Mutations in a nanobody designed against a putative Se/S carrier protein-like domain

Target sequence: MRPKELRIIVTFETTTAAMAFESEAKKRQIAGRLIPVPREITAGCGLSFSAPIEEKEQIYNLIQQLQYQQVLELII

Starting nanobody (VHH) sequence: QLQLVESGGGLVQAGGSMRLSCAASRNVADDIVGWHRQAPGKQRELVAKIRGDDPIYADSVKGRFTISRDNTKNTVYLQMNSLKVEDTAVYYCAAYDFGENGMYWGQGTQVTVSS

Predicted starting complex, target first:
Amino acid sequence: MRPKELRIIVTFETTTAAMAFESEAKKRQIAGRLIPVPREITAGCGLSFSAPIEEKEQIYNLIQQLQYQQVLELII
Amino acid sequence: QLQLVESGGGLVQAGGSMRLSCAASRNVADDIVGWHRQAPGKQRELVAKIRGDDPIYADSVKGRFTISRDNTKNTVYLQMNSLKVEDTAVYYCAAYDFGENGMYWGQGTQVTVSS
Repeated sequence: MRPKELRIIVTFETTTAAMAFESEAKKRQIAGRLIPVPREITAGCGLSFSAPIEEKEQIYNLIQQLQYQQVLELII
Repeated sequence: QLQLVESGGGLVQAGGSMRLSCAASRNVADDIVGWHRQAPGKQRELVAKIRGDDPIYADSVKGRFTISRDNTKNTVYLQMNSLKVEDTAVYYCAAYDFGENGMYWGQGTQVTVSS
């Protein structure tokens, strides 16, 4: 079991937006991957991009160019 | 559990060169592996990272540092040339494991550049 750590989480309105975000993150060598939206954020379904907090600066650069819903910092 | 062991740090005069090594406990060809550094009183910062053969460098080290790897040894290298006093820091190897979606860190190796 992985210890909980501070992460940056990006949520999305659509699966298409989530997929586009992960594809661009991969091109930029941004650590992270899609996960189901954590229950701490919502009881609903959806995808989120979860990354180590060390990627925060690169994530903020990426959200300037891509569709997203919100950005949160969580310990998970 | 991925373990990372750095080596190669030490004392060097300004203008000199040094190579750091990071030995991984498993194949890391599909991981993002890199080097971060932390100088006294400063935040830890990215130096270089590589996935496959595609490196990314911080602006402060471009042209002076080269990240590379030897897949047969599960080892990642940082060649540091034209060293400056400002490069003095503890250098940490780090790897991101996509399967676990987690970051793994080595213990760090001290690099001291004297004038």

The target was a putative Se/S carrier protein-like domain-containing protein from Eubacteriales. The site comprised its loop from Gln29 to Gly32, the basic residues Arg2, Arg7, Lys26 and Arg33, and a stretch bearing Pro52, Glu54 and Glu55. The starting binder met target Gln29 mainly through CDR2, while CDR3 reached Ala31, Pro52 and those arginines. Both chains are numbered sequentially, without an antibody numbering scheme. All structures and binding outcomes described here were computed rather than measured.

Round 1 introduced N101T into the starting design, which served as the first reference, and the predicted affinity trailed that of the reference. In CDR3, Asn101 had hydrogen-bonded to target Arg7 and Ser50 and rested against Arg33. The variant could not be placed reliably on the target; the shorter, branched threonine probably could not stand in for the amide.

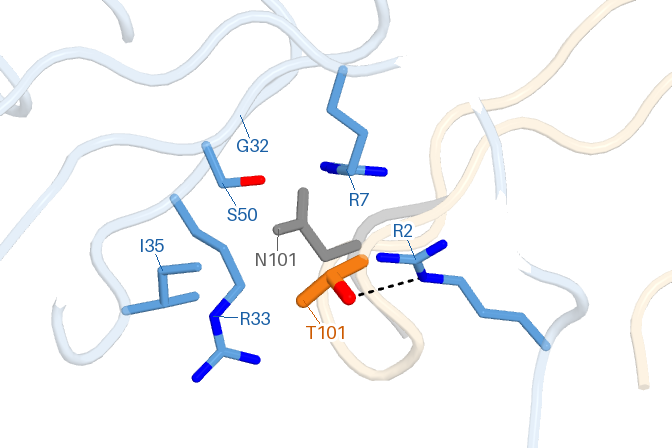
N101T with target Arg7, Arg33 and Ser50, showing the old side chain in gray, the new one in orange and target residues in blue. The close-ups each come from a single predicted structure, whose polar contacts are dashed; the text counts only contacts that most of the models share.

Carrying Y96L and E100Q, both in CDR3, the round 2 binder was expected to attach far less firmly. Tyr96 had covered target Ala31, Gly32 and Pro52 and hydrogen-bonded to the Gly32 backbone, whereas binder Glu100 had used only its backbone to bond to target Arg2. No dependable complex emerged. Losing the tyrosine seemed the likelier cause, although the mutations were not separated.

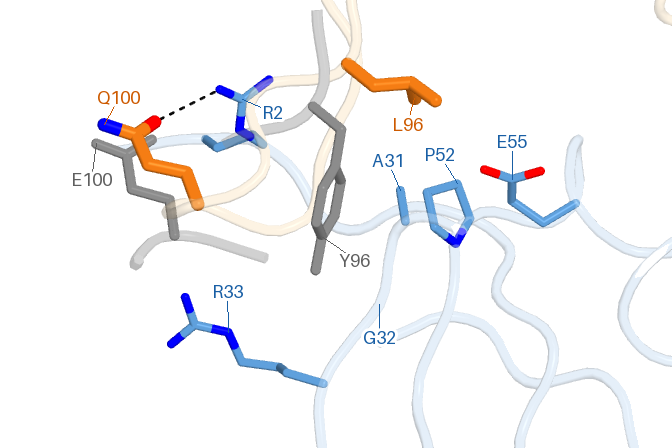
Y96L and E100Q with target Arg2, Ala31, Gly32 and Pro52.

Next to the reference, the R51K and N101Y variant of round 3 was predicted to bind worse. Its position on the target was uncertain. Lysine preserved the positive charge that CDR2 held near target Lys26, while tyrosine replaced the small amide beside target Arg7 and Ser50 with a bulky ring, plausibly the more disruptive change.

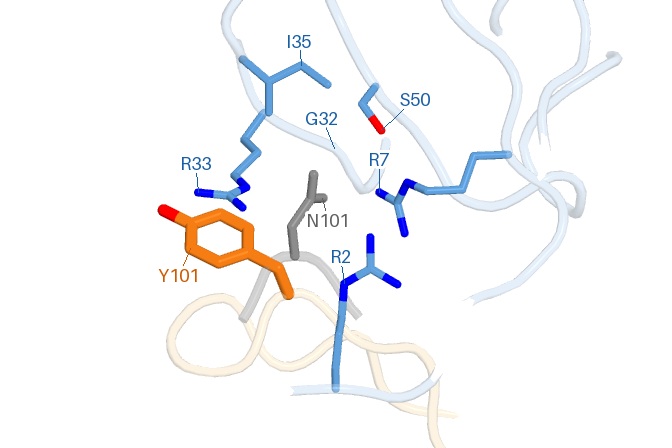
N101Y with target Arg7, Arg33 and Ser50.

In round 4, our calculations indicated that R51G, Y96I and M103V strongly disfavored complex formation. Binder Arg51 had lain against target Lys26 and Gln29, and binder Tyr96 and Met103 had both touched target Pro52. Shorter, branched side chains may have left that proline poorly covered, but there was no trustworthy structure to check this against.

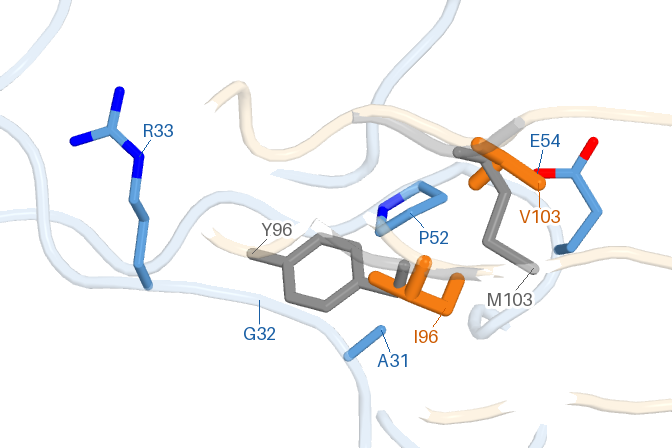
Y96I and M103V with target Ala31, Gly32 and Pro52.

The N101Q change in round 5 left the computed affinity about the same and was not kept. Gln101 retained the backbone hydrogen bond to target Arg7 and the contact with Arg33, but lacked the side-chain bonds to Arg7 and Ser50. Hydrogen bonds from binder Tyr96 to target Gly32 and from binder Gly99 to target Arg33 also disappeared. The contacts did not explain why these losses were tolerated.

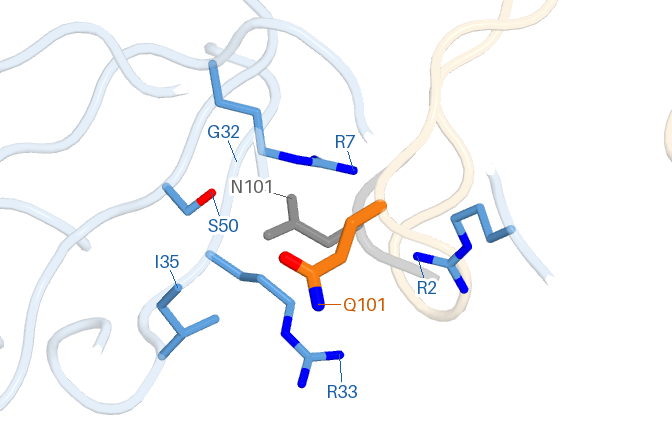
N101Q with target Arg7, Gly32, Arg33 and Ser50.

The modelled affinity conferred by I32W in round 6 fell below that of the reference. Ile32, in CDR1, had sat against target Gln29 and Ala31. The variant had no well-defined binding mode, perhaps because the indole was too large for the space beside this loop.

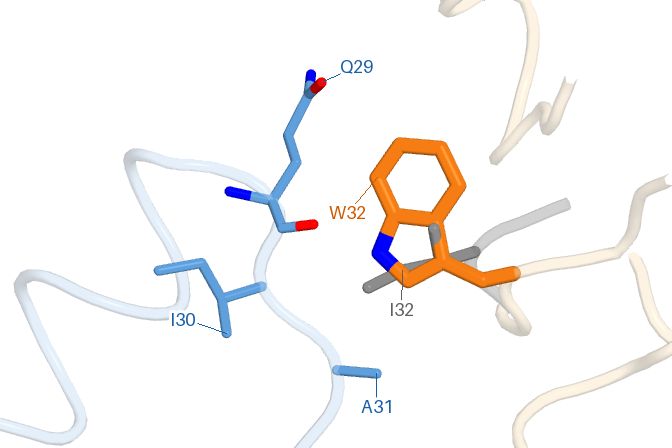
I32W with target Gln29, Ile30 and Ala31.

With G99D and M103Y in CDR3, the round 7 binder was predicted to attach far more firmly and became the reference. Whereas Met103 had rested on target Pro52 alone, Tyr103 spanned target Ala31, Pro52 and Glu55 and hydrogen-bonded to the glutamate. Binder Asp99 kept its backbone bond to target Arg33, against which binder Phe98 now packed. The contacts pointed to the tyrosine, but an acid near the arginine may also have helped.

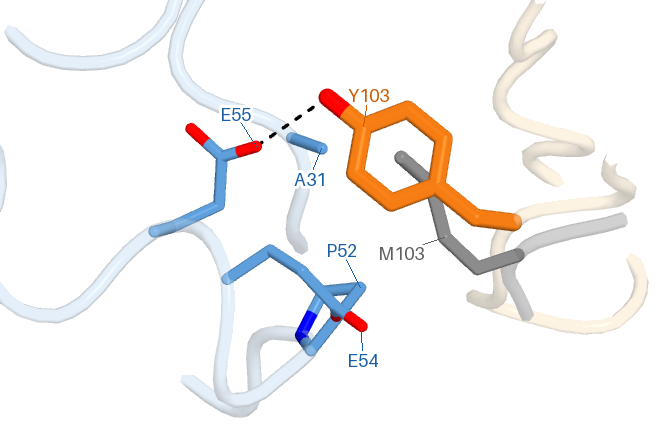
M103Y with target Ala31, Pro52 and Glu55.

Compared with this reference, the N101D variant of round 8 bound far worse in the predictions. Asp101 formed salt bridges with target Arg2, Arg7 and Arg33, yet binder Phe98 and Asp99 lost their packing and backbone bond, respectively, with Arg33, and binder Tyr96 no longer packed against target Gly32. The charge pairing apparently came at the expense of the fit of CDR3.

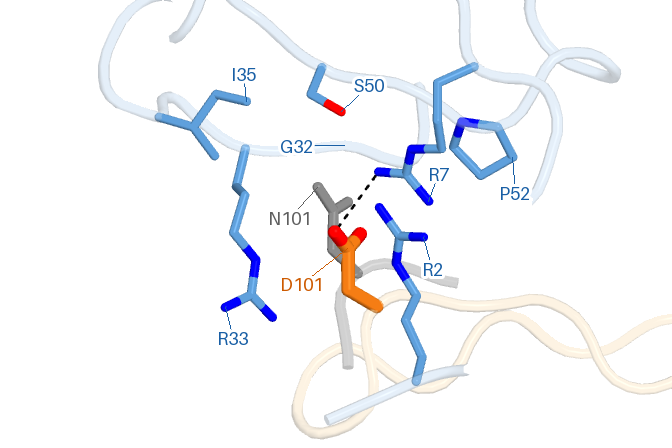
N101D with target Arg2, Arg7 and Arg33.

For round 9, the calculations showed that I50T, R51G and D53K in CDR2 favored complex formation, and all three were carried forward. Gly51 and Lys53 made backbone hydrogen bonds to target Gln29, which the lysine also leaned on and the threonine only grazed. Binder Lys49 gained a hydrogen bond to target Gln58, while binder Ile56 drew back from target Gln29. Removing the arginine may have relieved repulsion from target Lys26, though no mutation was tested alone.

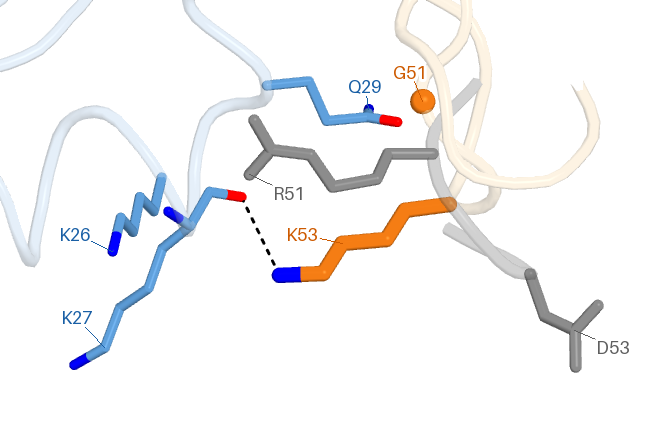
R51G and D53K with target Lys26, Lys27 and Gln29.

In round 10, K49Y and E100T sharply decreased the predicted affinity. In CDR2, Lys49 had formed a salt bridge with target Glu55 and hydrogen bonds to Gln58 and the Gln29 backbone. The binder now sat differently, with Tyr49 making no lasting contact and Thr100 just brushing target Arg2. Loss of the lysine's charged amine was the more plausible cause.

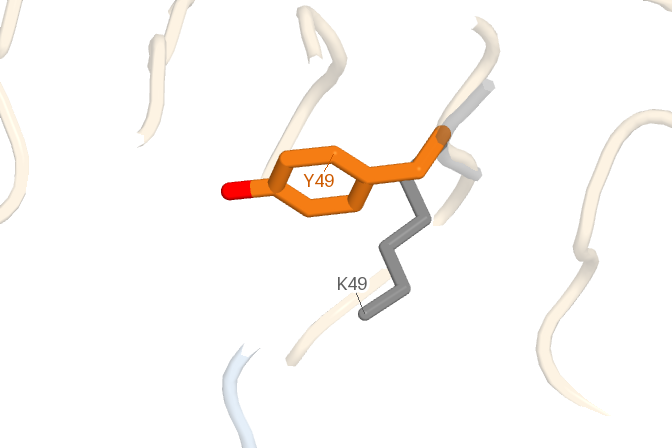
K49Y, with the old binder superposed on the new pose and no target residue near enough to be drawn.

The affinity computed for D54L, F98Q and N101Q in round 11 lagged far behind that of the reference. Binder Asp54 and Phe98 had made backbone bonds to target Gln29 and Arg33, respectively, and the phenylalanine had also lain against that arginine. No reliable arrangement was found. Because N101Q had been tolerated in the starting design, suspicion fell on the other mutations or on the combination.

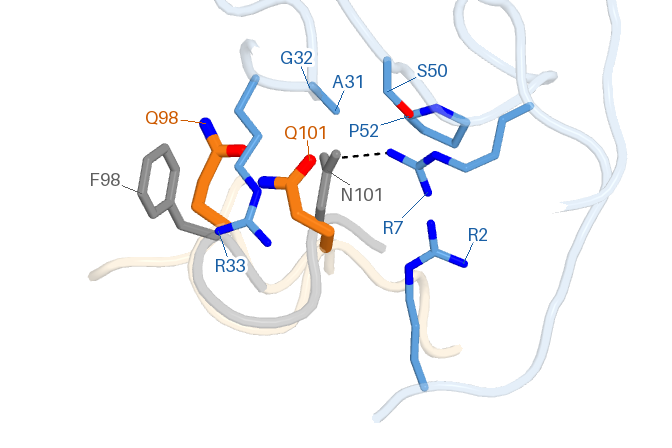
N101Q and F98Q with target Arg7, Arg33 and Ser50.

Carrying G51E, the round 12 binder was expected to hold the target far less firmly. Gly51 had bonded through its backbone to target Gln29, and the variant could not be positioned with confidence. An acid might have been thought to suit nearby target Lys26, so the result suggested that this version of CDR2 depended on the small size or flexibility of glycine.

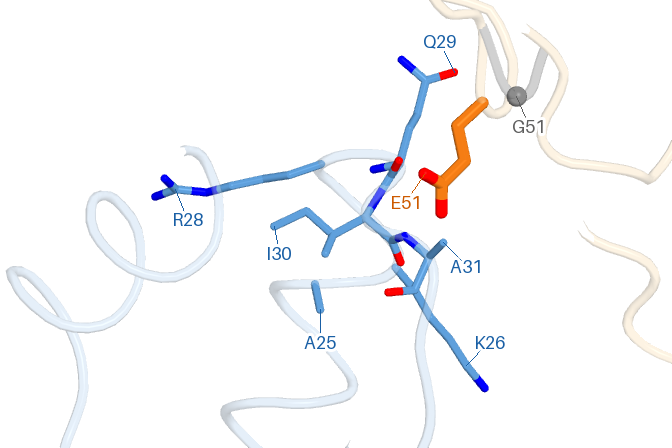
G51E, superposed on the earlier design's pose, with target Lys26, Arg28 and Gln29.

Relative to the reference, the N101Y variant of round 13 was modelled as binding far worse. Unlike round 3, this round isolated the tyrosine, and again no dependable complex resulted. The ring probably did not fit where the asparagine had lain among target Arg7, Arg33 and Ser50.

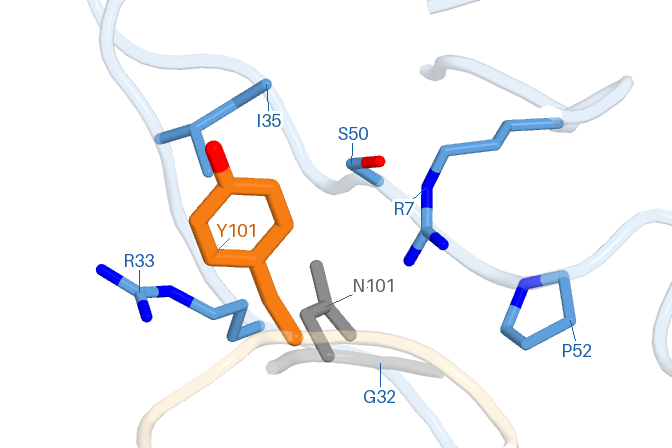
N101Y with target Arg7, Arg33, Ile35 and Ser50.

In round 14, our calculations indicated that G102R favored complex formation, and this variant became the reference. Gly102, in CDR3, had only skimmed target Glu5, Arg7 and Pro52, whereas Arg102 packed against target Arg2. Arginines can lie together despite their like charges, and the added contact surface may have accounted for the gain.

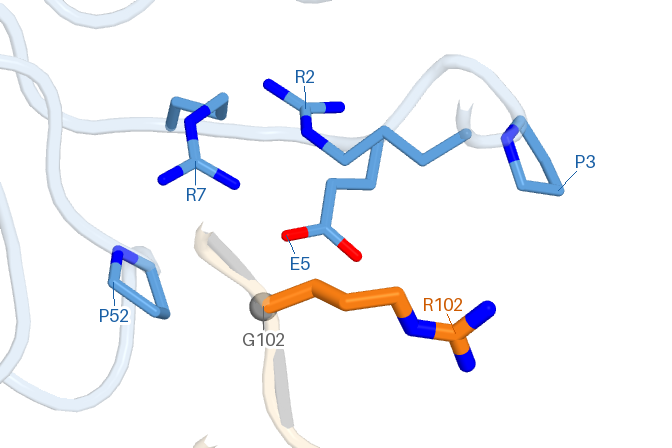
G102R with target Arg2, Glu5, Arg7 and Pro52.

Together, K49Y, F98L and Y103E greatly lowered the computed affinity in round 15. The binding geometry was left unresolved. Binder Lys49 and Tyr103 had both engaged target Glu55, so the variant removed these partners and introduced a potentially repulsive acid. The share of F98L, beside target Arg33, could not be judged from this round.

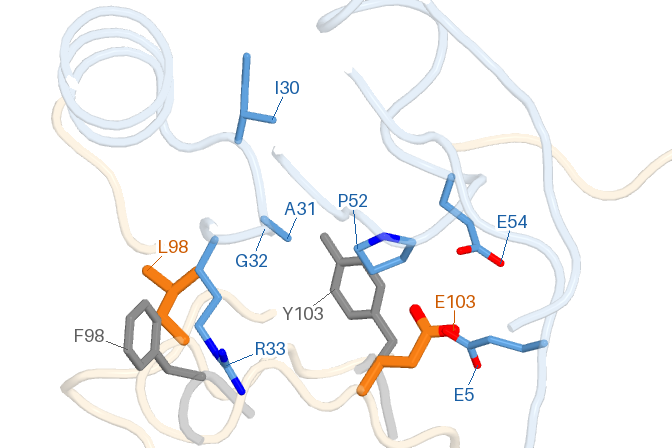
Y103E and F98L, superposed on the earlier design's pose, with target Ala31, Arg33, Pro52 and Glu54.

The predicted affinity conferred by F98L alone, in round 16, roughly equalled that of the reference, which was retained. Leu98 reproduced both the backbone bond and the packing with target Arg33, although binder Lys53 lost a hydrogen bond to the backbone of target Lys27. An aromatic ring thus seemed unnecessary here, implicating the other mutations in round 15.

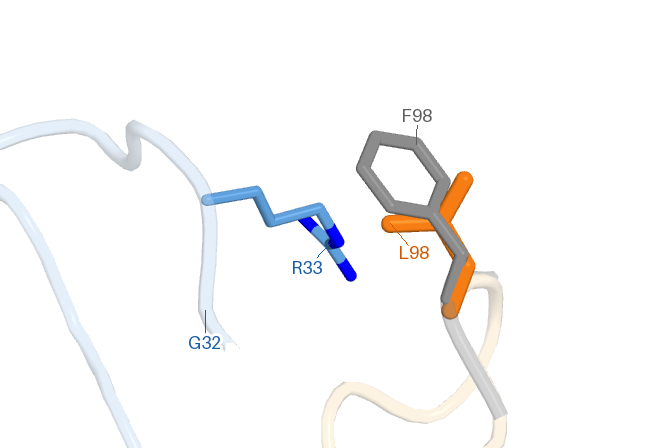
F98L with target Gly32 and Arg33.

With K49D and I56L in CDR2, the round 17 binder was expected to attach far less firmly. No convincing complex was obtained. Ile56 had made only glancing contact with target Arg28, Gln29 and Gln58, and leucine was a mild substitution. Reversing the charge at binder position 49, opposite target Glu55, more probably drove the loss.

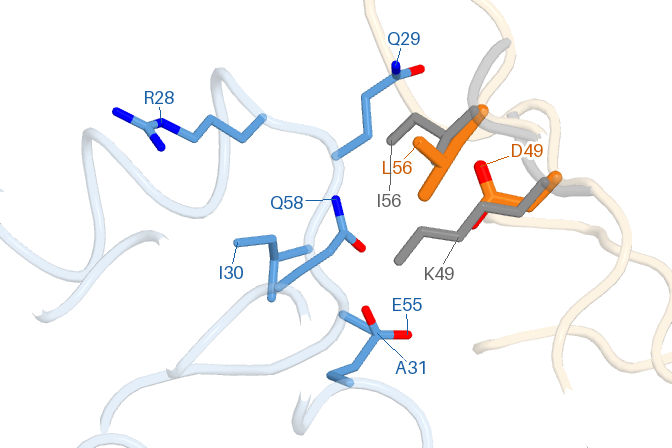
K49D and I56L, superposed on the earlier design's pose, with target Gln29, Glu55 and Gln58.

Next to the reference, the Y96R variant of round 18 was predicted to bind far worse. Its placement was uncertain, but a flexible, charged side chain was presumably a poor substitute for a ring lying over target Ala31, Gly32 and Pro52, particularly with target Arg33 nearby.

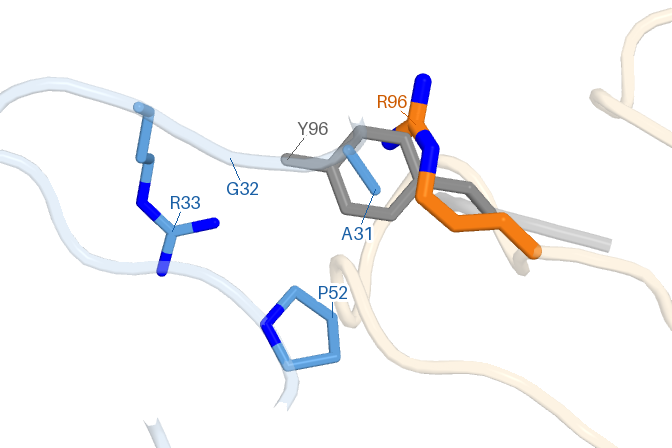
Y96R with target Ala31, Gly32, Arg33 and Pro52.

In round 19, the calculations indicated that G52N was about neutral toward complex formation, and it was not adopted. Asn52, in CDR2, kept the backbone bond to target Gln29, which evidently did not require glycine. Binder Lys53 exchanged its hydrogen bond to the backbone of target Lys27 for packing against that residue.

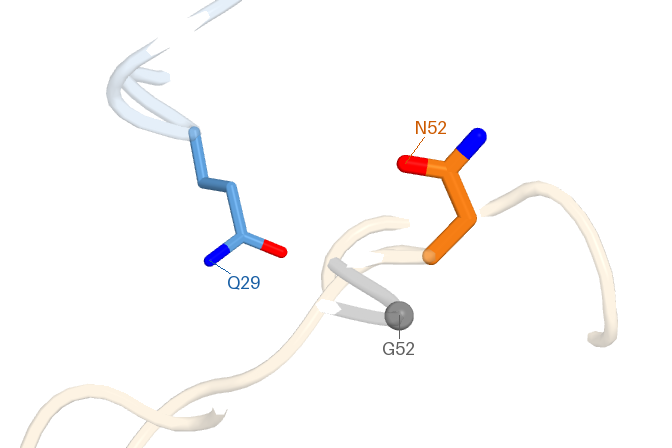
G52N with target Gln29.

The best design overall was that of round 14, which carried I50T, R51G, D53K, G99D, G102R and M103Y. It was predicted to bind far better than the start, and its interface was modelled with confidence.

Final nanobody sequence: QLQLVESGGGLVQAGGSMRLSCAASRNVADDIVGWHRQAPGKQRELVAKTGGKDPIYADSVKGRFTISRDNTKNTVYLQMNSLKVEDTAVYYCAAYDFDENRYYWGQGTQVTVSS

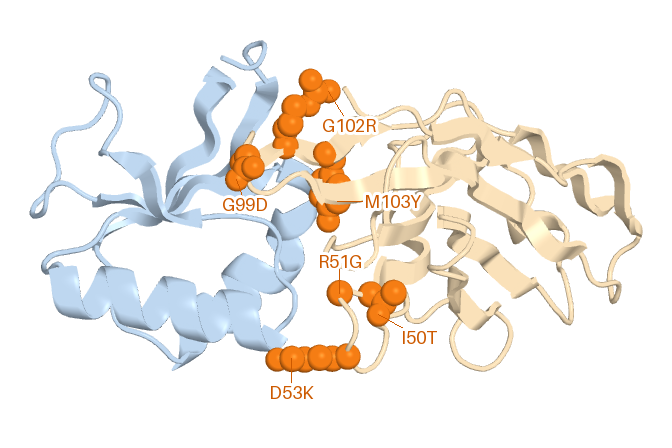
The whole final complex, with the target in pale blue, the binder in pale orange and the side chains that differ from the start as orange spheres.

Taken together, the predictions favored tyrosines at binder positions 96 and 103, which covered target Ala31 and Pro52 while hydrogen-bonding to Gly32 and Glu55. At binder position 101 they favored a neutral amide, with asparagine retained and glutamine tolerated in the starting design. Arginine was preferred to glycine at 102, and either phenylalanine or leucine served at 98, next to Asp99. In CDR2 they favored Lys49 opposite target Glu55, together with a loop containing Gly51 and Lys53 that presented its backbone to target Gln29. Binder Ile32 lay against the same target loop, and framework His36, Arg44 and Trp105 met target Glu54.

The predictions disfavored tryptophan at binder position 32, glutamate at 51, arginine at 96, and threonine, tyrosine or aspartate at 101. Every variant that replaced Lys49 or Tyr96 also fared far worse, although most carried other mutations. Adding an acid simply to face the target's basic residues was unreliable, and the modelled interface appeared to depend more on close packing and backbone hydrogen bonds.